# An antibody interface with a DUF2087 protein

Target, a DUF2087 domain-containing protein from unclassified Chloroflexota: MARLAPTPEEAKTLRSYLVDGRLTTIPAHEKKRRIVLRFLLERVFTEDRDYPEKEVNQRLALFHPDVASLRRYLVDGGHADREGGTYRRRGFRPEAPPTGT

Starting antibody Fv (chains H: and L:, each numbered sequentially): VH: DVQLQESGPSLVKPSQTLSLTCSVTGDSITNNLWSWIRKFPGNRLEYMGYVVSDGLTIYNPSLKSRISITRDTSKNQYYLDLNSVTTEDTATYYCANLLLDYWGQGTLVTVSA VL: DIVLTQSPATLSVTPGNSVSLSCRASQSISDNLHWYQQKSHESPRLLIKYASERESGIPSRFRGRGRGTRFRLSINSVETEDFGMYFCQQEYGAVFTFGGGTKLEIK

The predicted pose of the binder on its target:
């Protein structure tokens, strides 16, 4: 699956908040928080389908234990929709192009 | 179906550690995030915290220095430890999943000299 | 901390009549508000999640509404099995809190 490469400034933010694949804290600053949420979105919602909240919690928990705040931020920030106890990613990312030879 | 059952002492002395076990049946403990909640005399409910995996927890700040929630996947159990209890910790203690749609029956713990 | 204030503390009703229970939050919590029923000597039972989404197996006479700071739980045509305590709970942040409860009792 292809992921859009972060800008240099976005990569700096990600390096400061991610240690050993885990989010050390949820950024208080909205601009930095959106960078982190986009990173999580791509890794939690890997398929274009509905995700039960239990599954969303399990996947988010790999990154940070405060799954309730992360779910709220993902919905409030317009990254995912929630309905009937399920979540759906907005704007699913296209697959990576094949590696050229 | 998932079932939760609290176990532990019904009487604890002040300054001691209150230790409770939640036994989970009908699913693996790794398939949920697991909470402790308590109800005080007078029907006030307090969310105590939850555990995701080893070392990954969220605790109510009012309990932060006294609370530990852990799990043992081989026994399919998770635990509450509450240090330095006082009579104000007298309550019915519930285990539940994070979403609070599965609850144990509750166990009354009295803290008394 | 987010304080949830429930009113009234006690609500007396004759079976067959309808009631509405109030929960007010000290700050906006969007729709991150859940409702529970607790009967004597039982554990709490989830009724409504996210202000208005009825949990599986909950009768349609239970309806939730609200957003922001003001939330209500309605019970149309109260049945004898509905008497007990009702609690609201917020899931807006890491630290969840409950309201003080409303006791629904027979008039």
């Amino acid at each position: 699956m292809a992921r859009l490469a972060p800008t240099p400034e976005e990569a700096k933010t990600l390096r400061s908040y991610l240690v050993d694949g885990r989010l050390t804290t949820i950024p208080a600053h909205e601009k930095k928080r959106r960078i982190v949420l986009r990173f999580l979105l791509e890794r939690v919602f890997t398929e274009d389908r509905d995700y039960p909240e239990k599954e969303v919690n399990q996947r988010l928990a790999l990154f940070h234990p405060d799954v309730a705040s992360l779910r709220r931020y993902l919905v409030d920030g317009g990254h995912a929709d929630r309905e009937g106890g399920t979540y759906r990613r907005r704007g699913f990312r296209p697959e990576a192009p094949p590696t050229g030879t | 179906d998932v079932q939760l059952q609290e176990s532990g002492p019904s009487l604890v002395k002040p300054s001691q550690t209150l230790s409770l076990t939640c036994s989970v049946t009908g699913d693996s403990i790794t398939n949920n995030l697991w909470s402790w909640i308590r109800k005080f005399p007078g029907n006030r409910l307090e969310y105590m915290g939850y555990v995701v995996s080893d070392g990954l927890t969220i605790y109510n700040p009012s309990l932060k220095s006294r609370i530990s929630i852990t799990r043992d996947t081989s026994k399919n159990q998770y635990y509450l430890d509450l240090n330095s209890v006082t009579t104000e910790d007298t309550a019915t203690y519930y285990c539940a999943n994070l979403l609070l749609d599965y609850w144990g029956q509750g166990t009354l713990v009295t803290v008394s000299a | 901390d987010i304080v949830l204030t429930q009113s009234p503390a006690t609500l007396s009703v004759t079976p067959g009549n309808s009631v509405s229970l109030s929960c007010r939050a000290s700050q906006s919590i969007s729709d991150n508000l859940h409702w529970y029923q607790q009967k004597s000597h039982e554990s709490p039972r989830l009724l409504i999640k996210y202000a208005s989404e009825r949990e599986s197996g909950i009768p349609s006479r239970f309806r939730g509404r609200g957003r922001g700071t003001r939330f209500r739980l309605s019970i149309n045509s109260v049945e004898t099995e509905d008497f007990g305590m009702y609690f609201c709970q917020q899931e807006y942040g890491a630290v969840f809190t409950f309201g003080g409860g409303t006791k629904l009792e027979i008039k």

All structures here, and all gains, losses and ties, are computed estimates rather than measurements.

## The heavy-chain loops

The first candidate, H:p.Asp54Ile/H:p.Leu56Arg/H:p.Leu98Phe, scored above the starting design and was carried forward. In CDR-H2, H:Ile54 rested against Leu62 (unprefixed residues are the target's), where aspartate had found no steady partner. H:Arg56 replaced glancing contacts with packing on Pro65 and a hydrogen bond to the Phe63 backbone, despite approaching the similarly charged Arg22. In CDR-H3, H:Phe98 lay against Asn57 and Val67, which leucine had only grazed. Better coverage of nonpolar surface plausibly helped, though no single mutation could be credited.

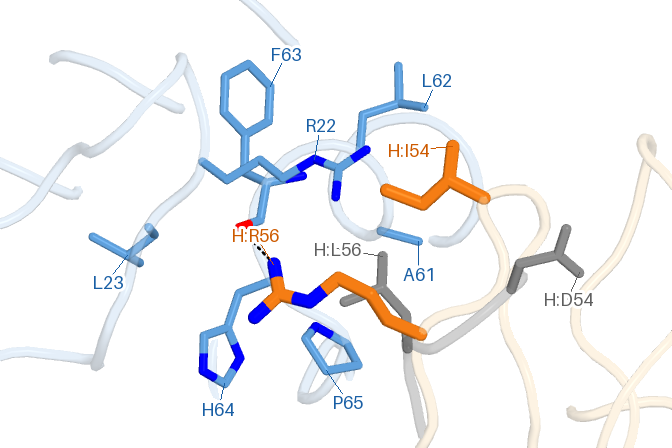
H:p.Leu56Arg and H:p.Asp54Ile near Arg22, Leu62, Phe63 and Pro65, with old side chains gray, new ones orange and target residues blue. Only one of the repeated predictions is pictured each time, with dashes for its possible hydrogen bonds; the discussion ignores those that don't recur across predictions.

H:p.Leu99Gln increased predicted affinity again and was kept. Leucine had packed against Glu53 and Lys54, whereas glutamine only brushed Lys54 and Asn57. The contacts did not explain the gain, but an amide may suit these charged surroundings better than a hydrocarbon.

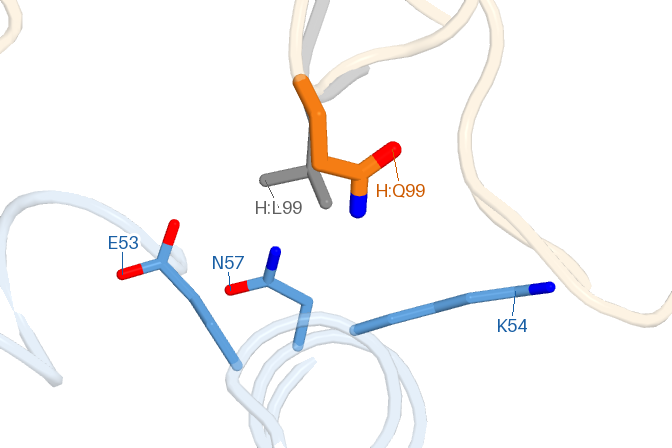
H:p.Leu99Gln beside Glu53, Lys54 and Asn57.

## Pro65, Gln58 and the light-chain contacts

H:p.Tyr50Gly/H:p.Ser53Asp/L:p.Tyr50His/L:p.Tyr92Phe scored far below the best design so far, and could not be placed reliably on the target. H:Tyr50 had hydrogen-bonded to the Pro65 backbone, and L:Tyr50 to Glu53 and Arg71. L:Tyr92 had lain against Arg72, while H:Ser53 only skimmed Gln58. Losing the hydrogen-bonding hydroxyls at both positions 50 was a plausible cause.

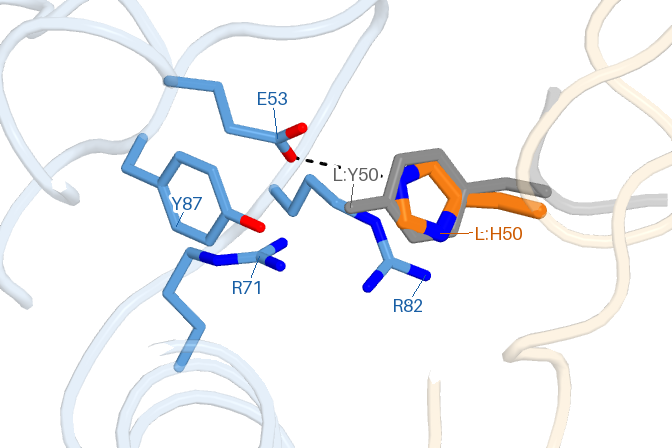
L:p.Tyr50His with Glu53, Arg71, Arg82 and Tyr87.

With H:p.Thr57Pro/H:p.Ile58Leu/L:p.Asp31Pro, predicted affinity fell sharply. No trustworthy complex emerged. H:Thr57 had been marginal, but H:Ile58 had covered Pro65 and Asp66, and L:Asp31 in CDR-L1 had formed a salt bridge with Arg82. Proline cannot supply that charge, and its restricted backbone may have distorted either loop.

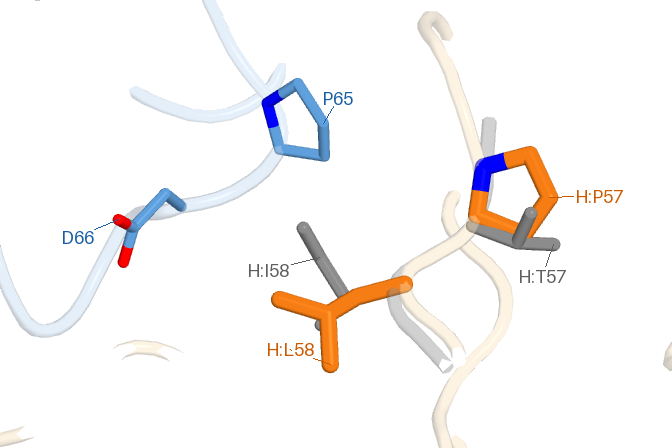
H:p.Ile58Leu and H:p.Thr57Pro near Pro65 and Asp66, overlaid on the earlier design's pose.

H:p.Asn31Ser left predicted affinity essentially unchanged and was not adopted. This CDR-H1 position hydrogen-bonded to Gln58 through its backbone before and after, which probably made the side chain less important.

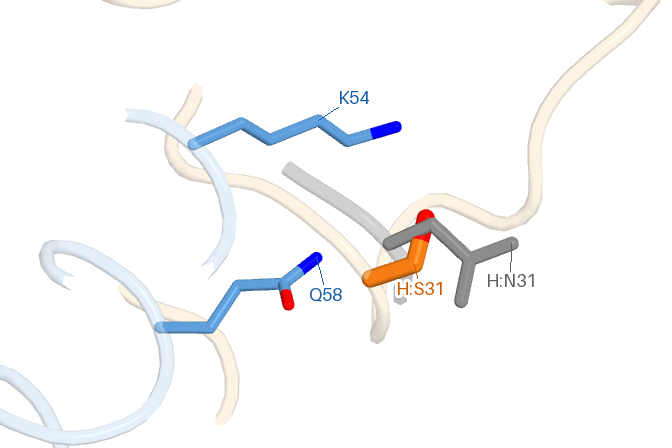
H:p.Asn31Ser near Lys54 and Gln58.

The candidate H:p.Val52Leu/H:p.Ile58Thr/L:p.Ala94Phe/L:p.Phe96Tyr scored far lower, with its position on the target uncertain. H:Val52 and H:Ile58 had both packed against Pro65, L:Phe96 had met Ala68, and L:Ala94 had grazed Asp66 and Ser69. Larger side chains at three of these sites may have crowded the interface.

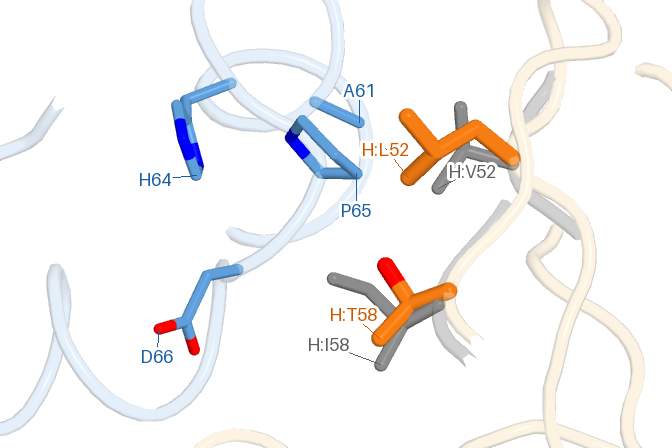
H:p.Val52Leu and H:p.Ile58Thr around Ala61, Pro65 and Asp66, overlaid on the earlier design's pose.

A large decrease in predicted affinity followed H:p.Thr30Asn/H:p.Val52Glu/L:p.Asp31Met. The binding geometry was unresolved. H:Thr30 had offered Gln58 a backbone hydrogen bond, which asparagine could in principle retain. Likelier problems were putting a charge where H:Val52 had met the nonpolar Ala61 and Pro65, and removing the acidic partner of Arg82.

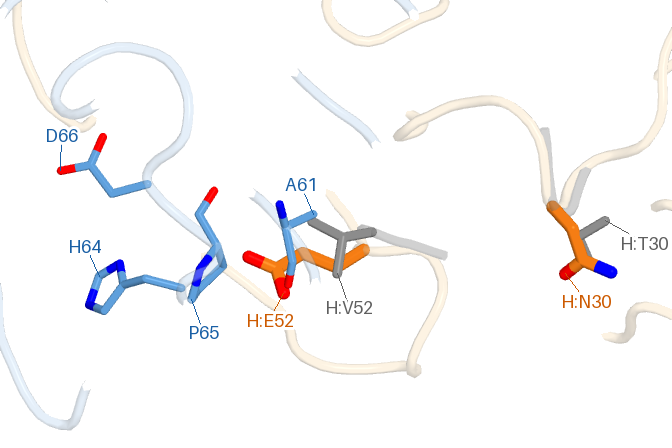
H:p.Val52Glu and H:p.Thr30Asn, with Ala61, Pro65 and Asp66, overlaid on the earlier design's pose.

## The CDR3 loops and their neighbours

H:p.Val52Ile/H:p.Phe98Tyr/L:p.Tyr92Gln came in far below the best design so far. H:Ile52 and L:Gln92 preserved their predecessors' contacts, but H:Tyr98 held only Val67 and let go of Asn57. Elsewhere, H:Thr30 lost its bond to Gln58, H:Leu33 left Asn57, and L:Phe96 left Ala68. The added hydroxyl may have fitted poorly, although it was not tested alone.

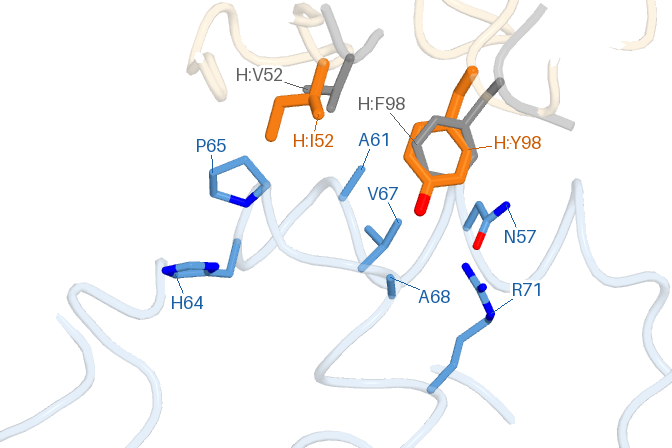
H:p.Phe98Tyr and H:p.Val52Ile among Asn57, Ala61, Pro65 and Val67.

Predicted affinity dropped steeply for H:p.Asn31Ser/L:p.Glu91Arg/L:p.Ala94Tyr, and no dependable model of the complex resulted. The serine had been neutral alone, which pointed toward CDR-L3. L:Glu91 had formed a salt bridge with Arg71, albeit close to the acidic Glu53. Reversing its charge could have repelled Arg71, and tyrosine may have been too bulky beside Asp66 and Ser69.

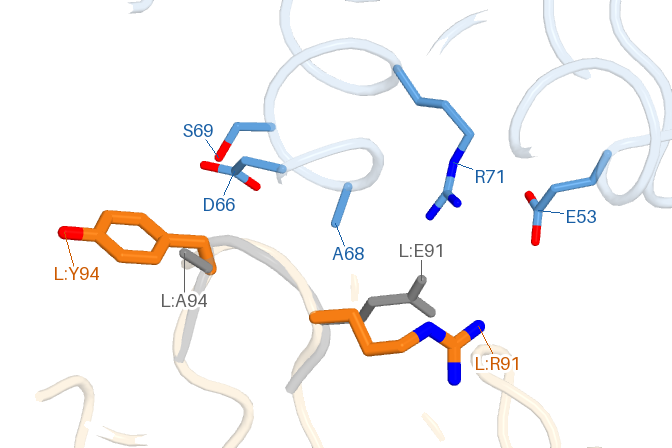
L:p.Ala94Tyr and L:p.Glu91Arg near Glu53, Asp66, Ser69 and Arg71, overlaid on the earlier design's pose.

The single mutation H:p.Phe98Val scored far below the best design so far. Where the ring had packed against Asn57 and Val67, valine scarcely reached Asn57. The antibody shifted, separating H:Leu33 from Asn57, H:Ile54 from Leu62 and H:Arg56 from Pro65. Phenylalanine's bulk therefore seemed to seat the other heavy-chain loops as well as its own.

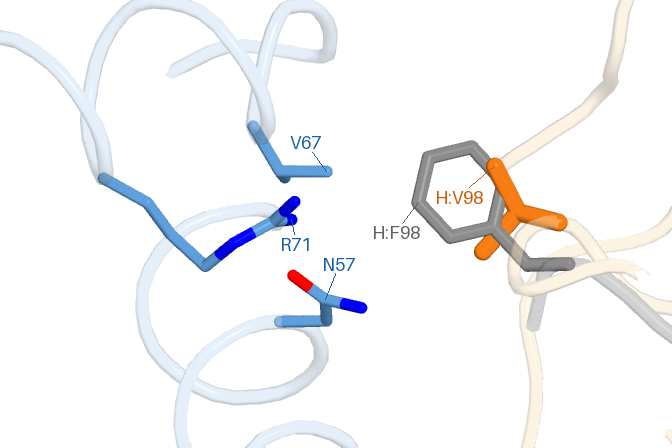
H:p.Phe98Val with Asn57, Val67 and Arg71.

H:p.Ile54Gly/L:p.Tyr50Glu/L:p.Ala94Gln greatly decreased predicted affinity and gave no credible placement. Glycine removed the side chain that had covered Leu62, and glutamine enlarged a residue only lightly touching Asp66 and Ser69. Glutamate replaced a ring that had packed against Glu53 and Arg82, and might have repelled Glu53.

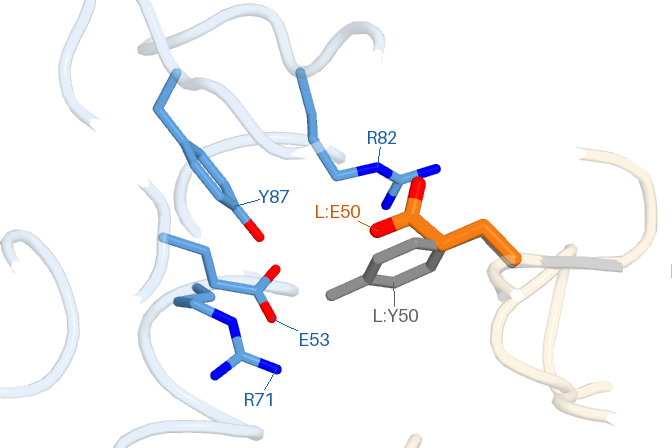
L:p.Tyr50Glu with Glu53, Arg71, Arg82 and Tyr87, overlaid on the earlier design's pose.

H:p.Leu33Tyr/H:p.Ser53Gly/L:p.Asp31Tyr/L:p.Gly93Thr also scored far lower, leaving the binding mode in doubt. H:Ser53 and L:Gly93 had made only faint contacts. H:Leu33, however, had nestled against Asn57, Gln58 and Val67, perhaps leaving no room for tyrosine, and Arg82 again lost its acidic partner.

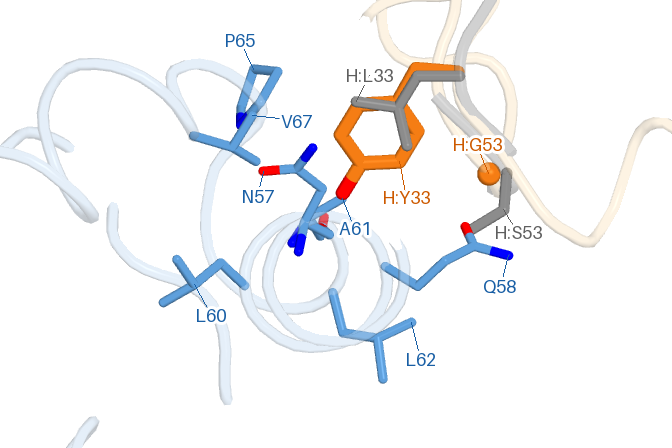
H:p.Leu33Tyr and H:p.Ser53Gly near Asn57, Gln58, Ala61 and Val67, overlaid on the earlier design's pose.

L:p.Tyr92His scored level with the best design so far, which stayed in place. Histidine kept both the packing and the backbone hydrogen bond with Arg72, suggesting that a smaller ring sufficed. A salt bridge between L:Lys49 and Glu53 disappeared without evident cost.

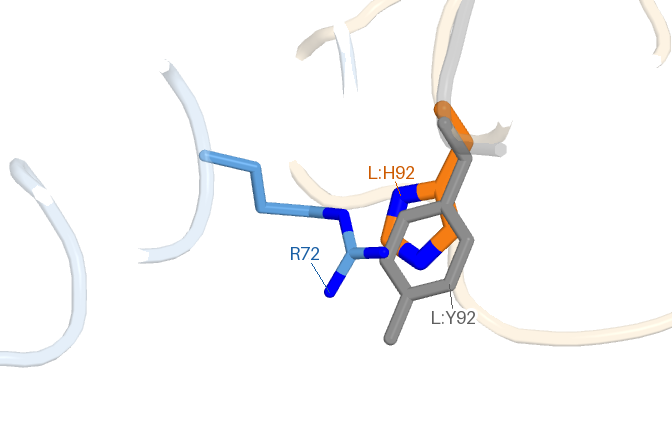
L:p.Tyr92His beside Arg72.

## The Lys54 and Arg82 regions

H:p.Tyr50Phe/H:p.Phe98Tyr/L:p.Tyr50Asn decreased predicted affinity. H:Phe50 packed on Pro65 but lacked the hydroxyl to bond with its backbone. L:Asn50 still touched Arg82 but gave up the hydrogen bonds to Glu53 and Arg71, and H:Tyr98 again missed Asn57. Although L:Glu53 gained packing on Gly84, H:Asp27 and H:Asn32 lost Lys54, and H:Leu33 lost Asn57. Any of these losses could have contributed.

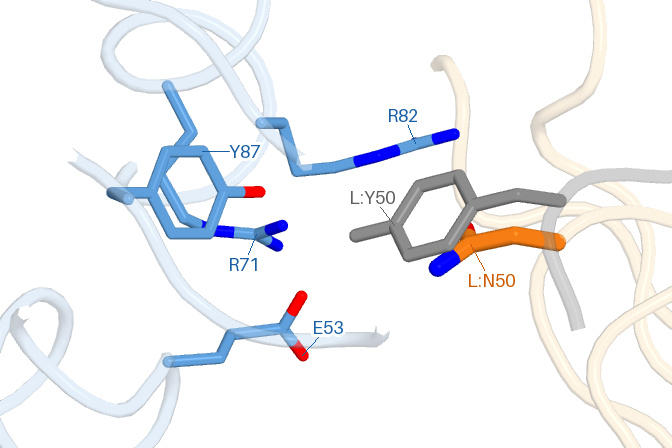
L:p.Tyr50Asn with Glu53, Arg71, Arg82 and Tyr87.

The combination H:p.Asn31Ser/H:p.Asn32Asp/H:p.Arg56Leu/H:p.Gln99Leu scored far below the best design so far. The CDR-H1 contacts with Gln58 and Lys54 persisted. H:Leu56 packed on Arg22 instead of Pro65, and H:Leu99 returned to Glu53. Undoing the favorable glutamine mutation probably contributed, but the contacts did not account for so large a fall.

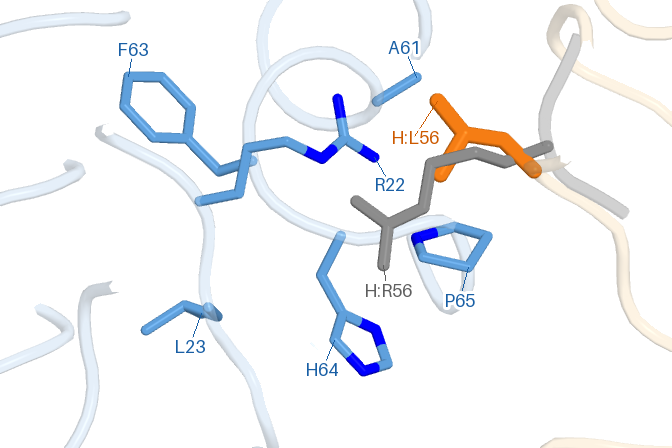
H:p.Arg56Leu near Arg22, Phe63 and Pro65.

For H:p.Asn31Ser/H:p.Asn32Asp/H:p.Val52Thr/L:p.Glu53Leu, predicted affinity increased, and all four mutations were carried forward. H:Ser31 kept the backbone bond to Gln58. H:Asp32 still packed on Lys54, now with a complementary charge, though without a salt bridge. H:Thr52, shaped much like valine, stayed against Ala61 and Pro65. L:Leu53 settled on Gly84, which glutamate had only brushed, and H:Gln99 gained a hydrogen bond to Glu53. Both CDR-H1 mutations had also appeared in the previous candidate, so they did not guarantee a gain.

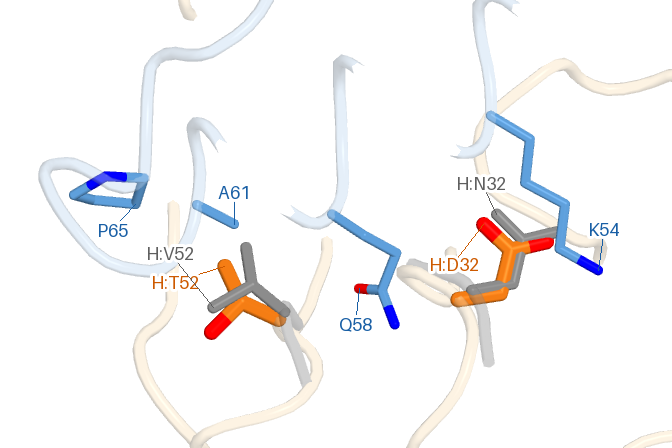
H:p.Val52Thr and H:p.Asn32Asp with Lys54, Gln58, Ala61 and Pro65.

L:p.Asp31Gln alone caused a large decrease in predicted affinity from this new best design. The salt bridge with Arg82 vanished, glutamine found no lasting contact, and L:Glu91 came away from Ala68. A neutral amide apparently could not replace the charge, consistent with the earlier candidates carrying proline, methionine or tyrosine here.

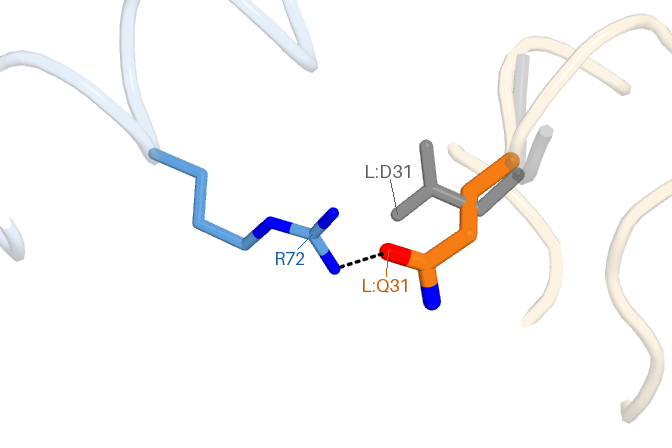
L:p.Asp31Gln with Arg72, the earlier binder overlaid on the new pose.

H:p.Ser31Asp/H:p.Asp32Asn/H:p.Tyr50Ile/H:p.Ile54Val scored below the best design so far. The mutated CDR-H1 residues kept their contacts with Gln58 and Lys54, but H:Ile50 hardly reached Pro65 and could not hydrogen-bond to it as tyrosine had. The shorter H:Val54 merely grazed Leu62. Hydrogen bonds from H:Thr30 and H:Ser53 to Gln58, and from H:Gln99 to Glu53, also went. A looser CDR-H2 fit was a reasonable explanation.

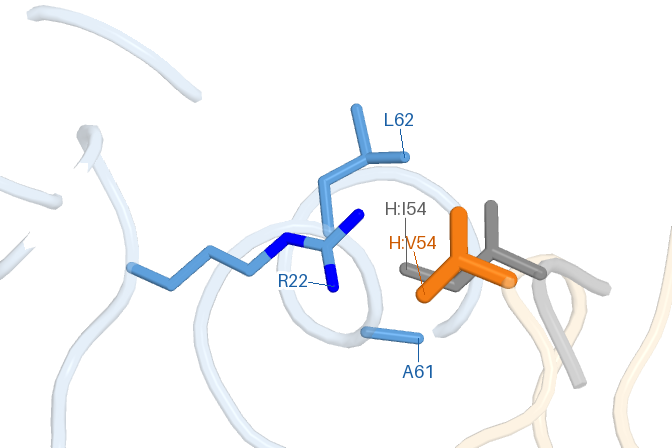
H:p.Ile54Val near Arg22, Ala61 and Leu62.

## The interface as a whole

The best design overall came from the candidate that introduced H:Thr52 and L:Leu53, and it retained H:Ile54, H:Arg56, H:Phe98 and H:Gln99 alongside H:Ser31 and H:Asp32. It scored far above the start, with a confidently modelled interface.

Final sequence: VH: DVQLQESGPSLVKPSQTLSLTCSVTGDSITSDLWSWIRKFPGNRLEYMGYVTSIGRTIYNPSLKSRISITRDTSKNQYYLDLNSVTTEDTATYYCANFQLDYWGQGTLVTVSA VL: DIVLTQSPATLSVTPGNSVSLSCRASQSISDNLHWYQQKSHESPRLLIKYASLRESGIPSRFRGRGRGTRFRLSINSVETEDFGMYFCQQEYGAVFTFGGGTKLEIK

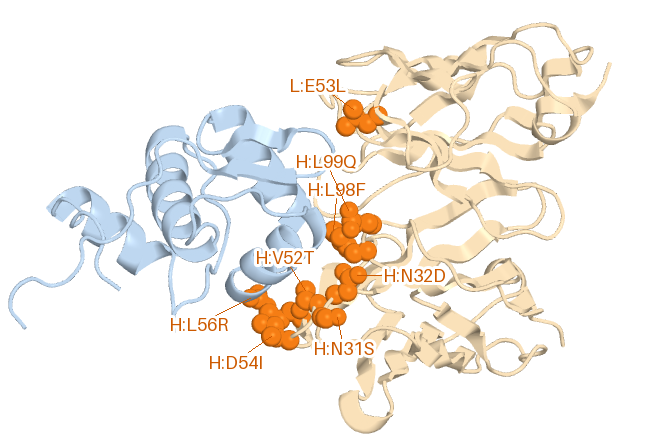
The final complex, with the target pale blue, the binder pale orange and side chains that differ from the start shown as orange spheres.

The clearest lessons came from single mutations. The predictions favored a large nonpolar ring at H:Phe98 against Asn57 and Val67, an acid at L:Asp31 opposite Arg82, and polar H:Gln99 over leucine beside Glu53. Serine or asparagine served equally at H:31, as did tyrosine or histidine at L:92, both positions that bonded through their backbones.

With less certainty, since these positions changed in groups, the predictions favored hydrogen-bonding tyrosines at H:50 and L:50, facing Pro65 and the Glu53 and Arg71 pair respectively, and acidic L:Glu91 beside Arg71. They also favored compact H:Thr52 or valine against Ala61 and Pro65, with nonpolar H:Leu33, H:Ile54 and H:Ile58 covering Val67, Leu62 and Pro65. The changes they disfavored were removing the acids that met the target's arginines, shrinking or hydroxylating H:Phe98, and putting bulky residues at H:33 or L:94.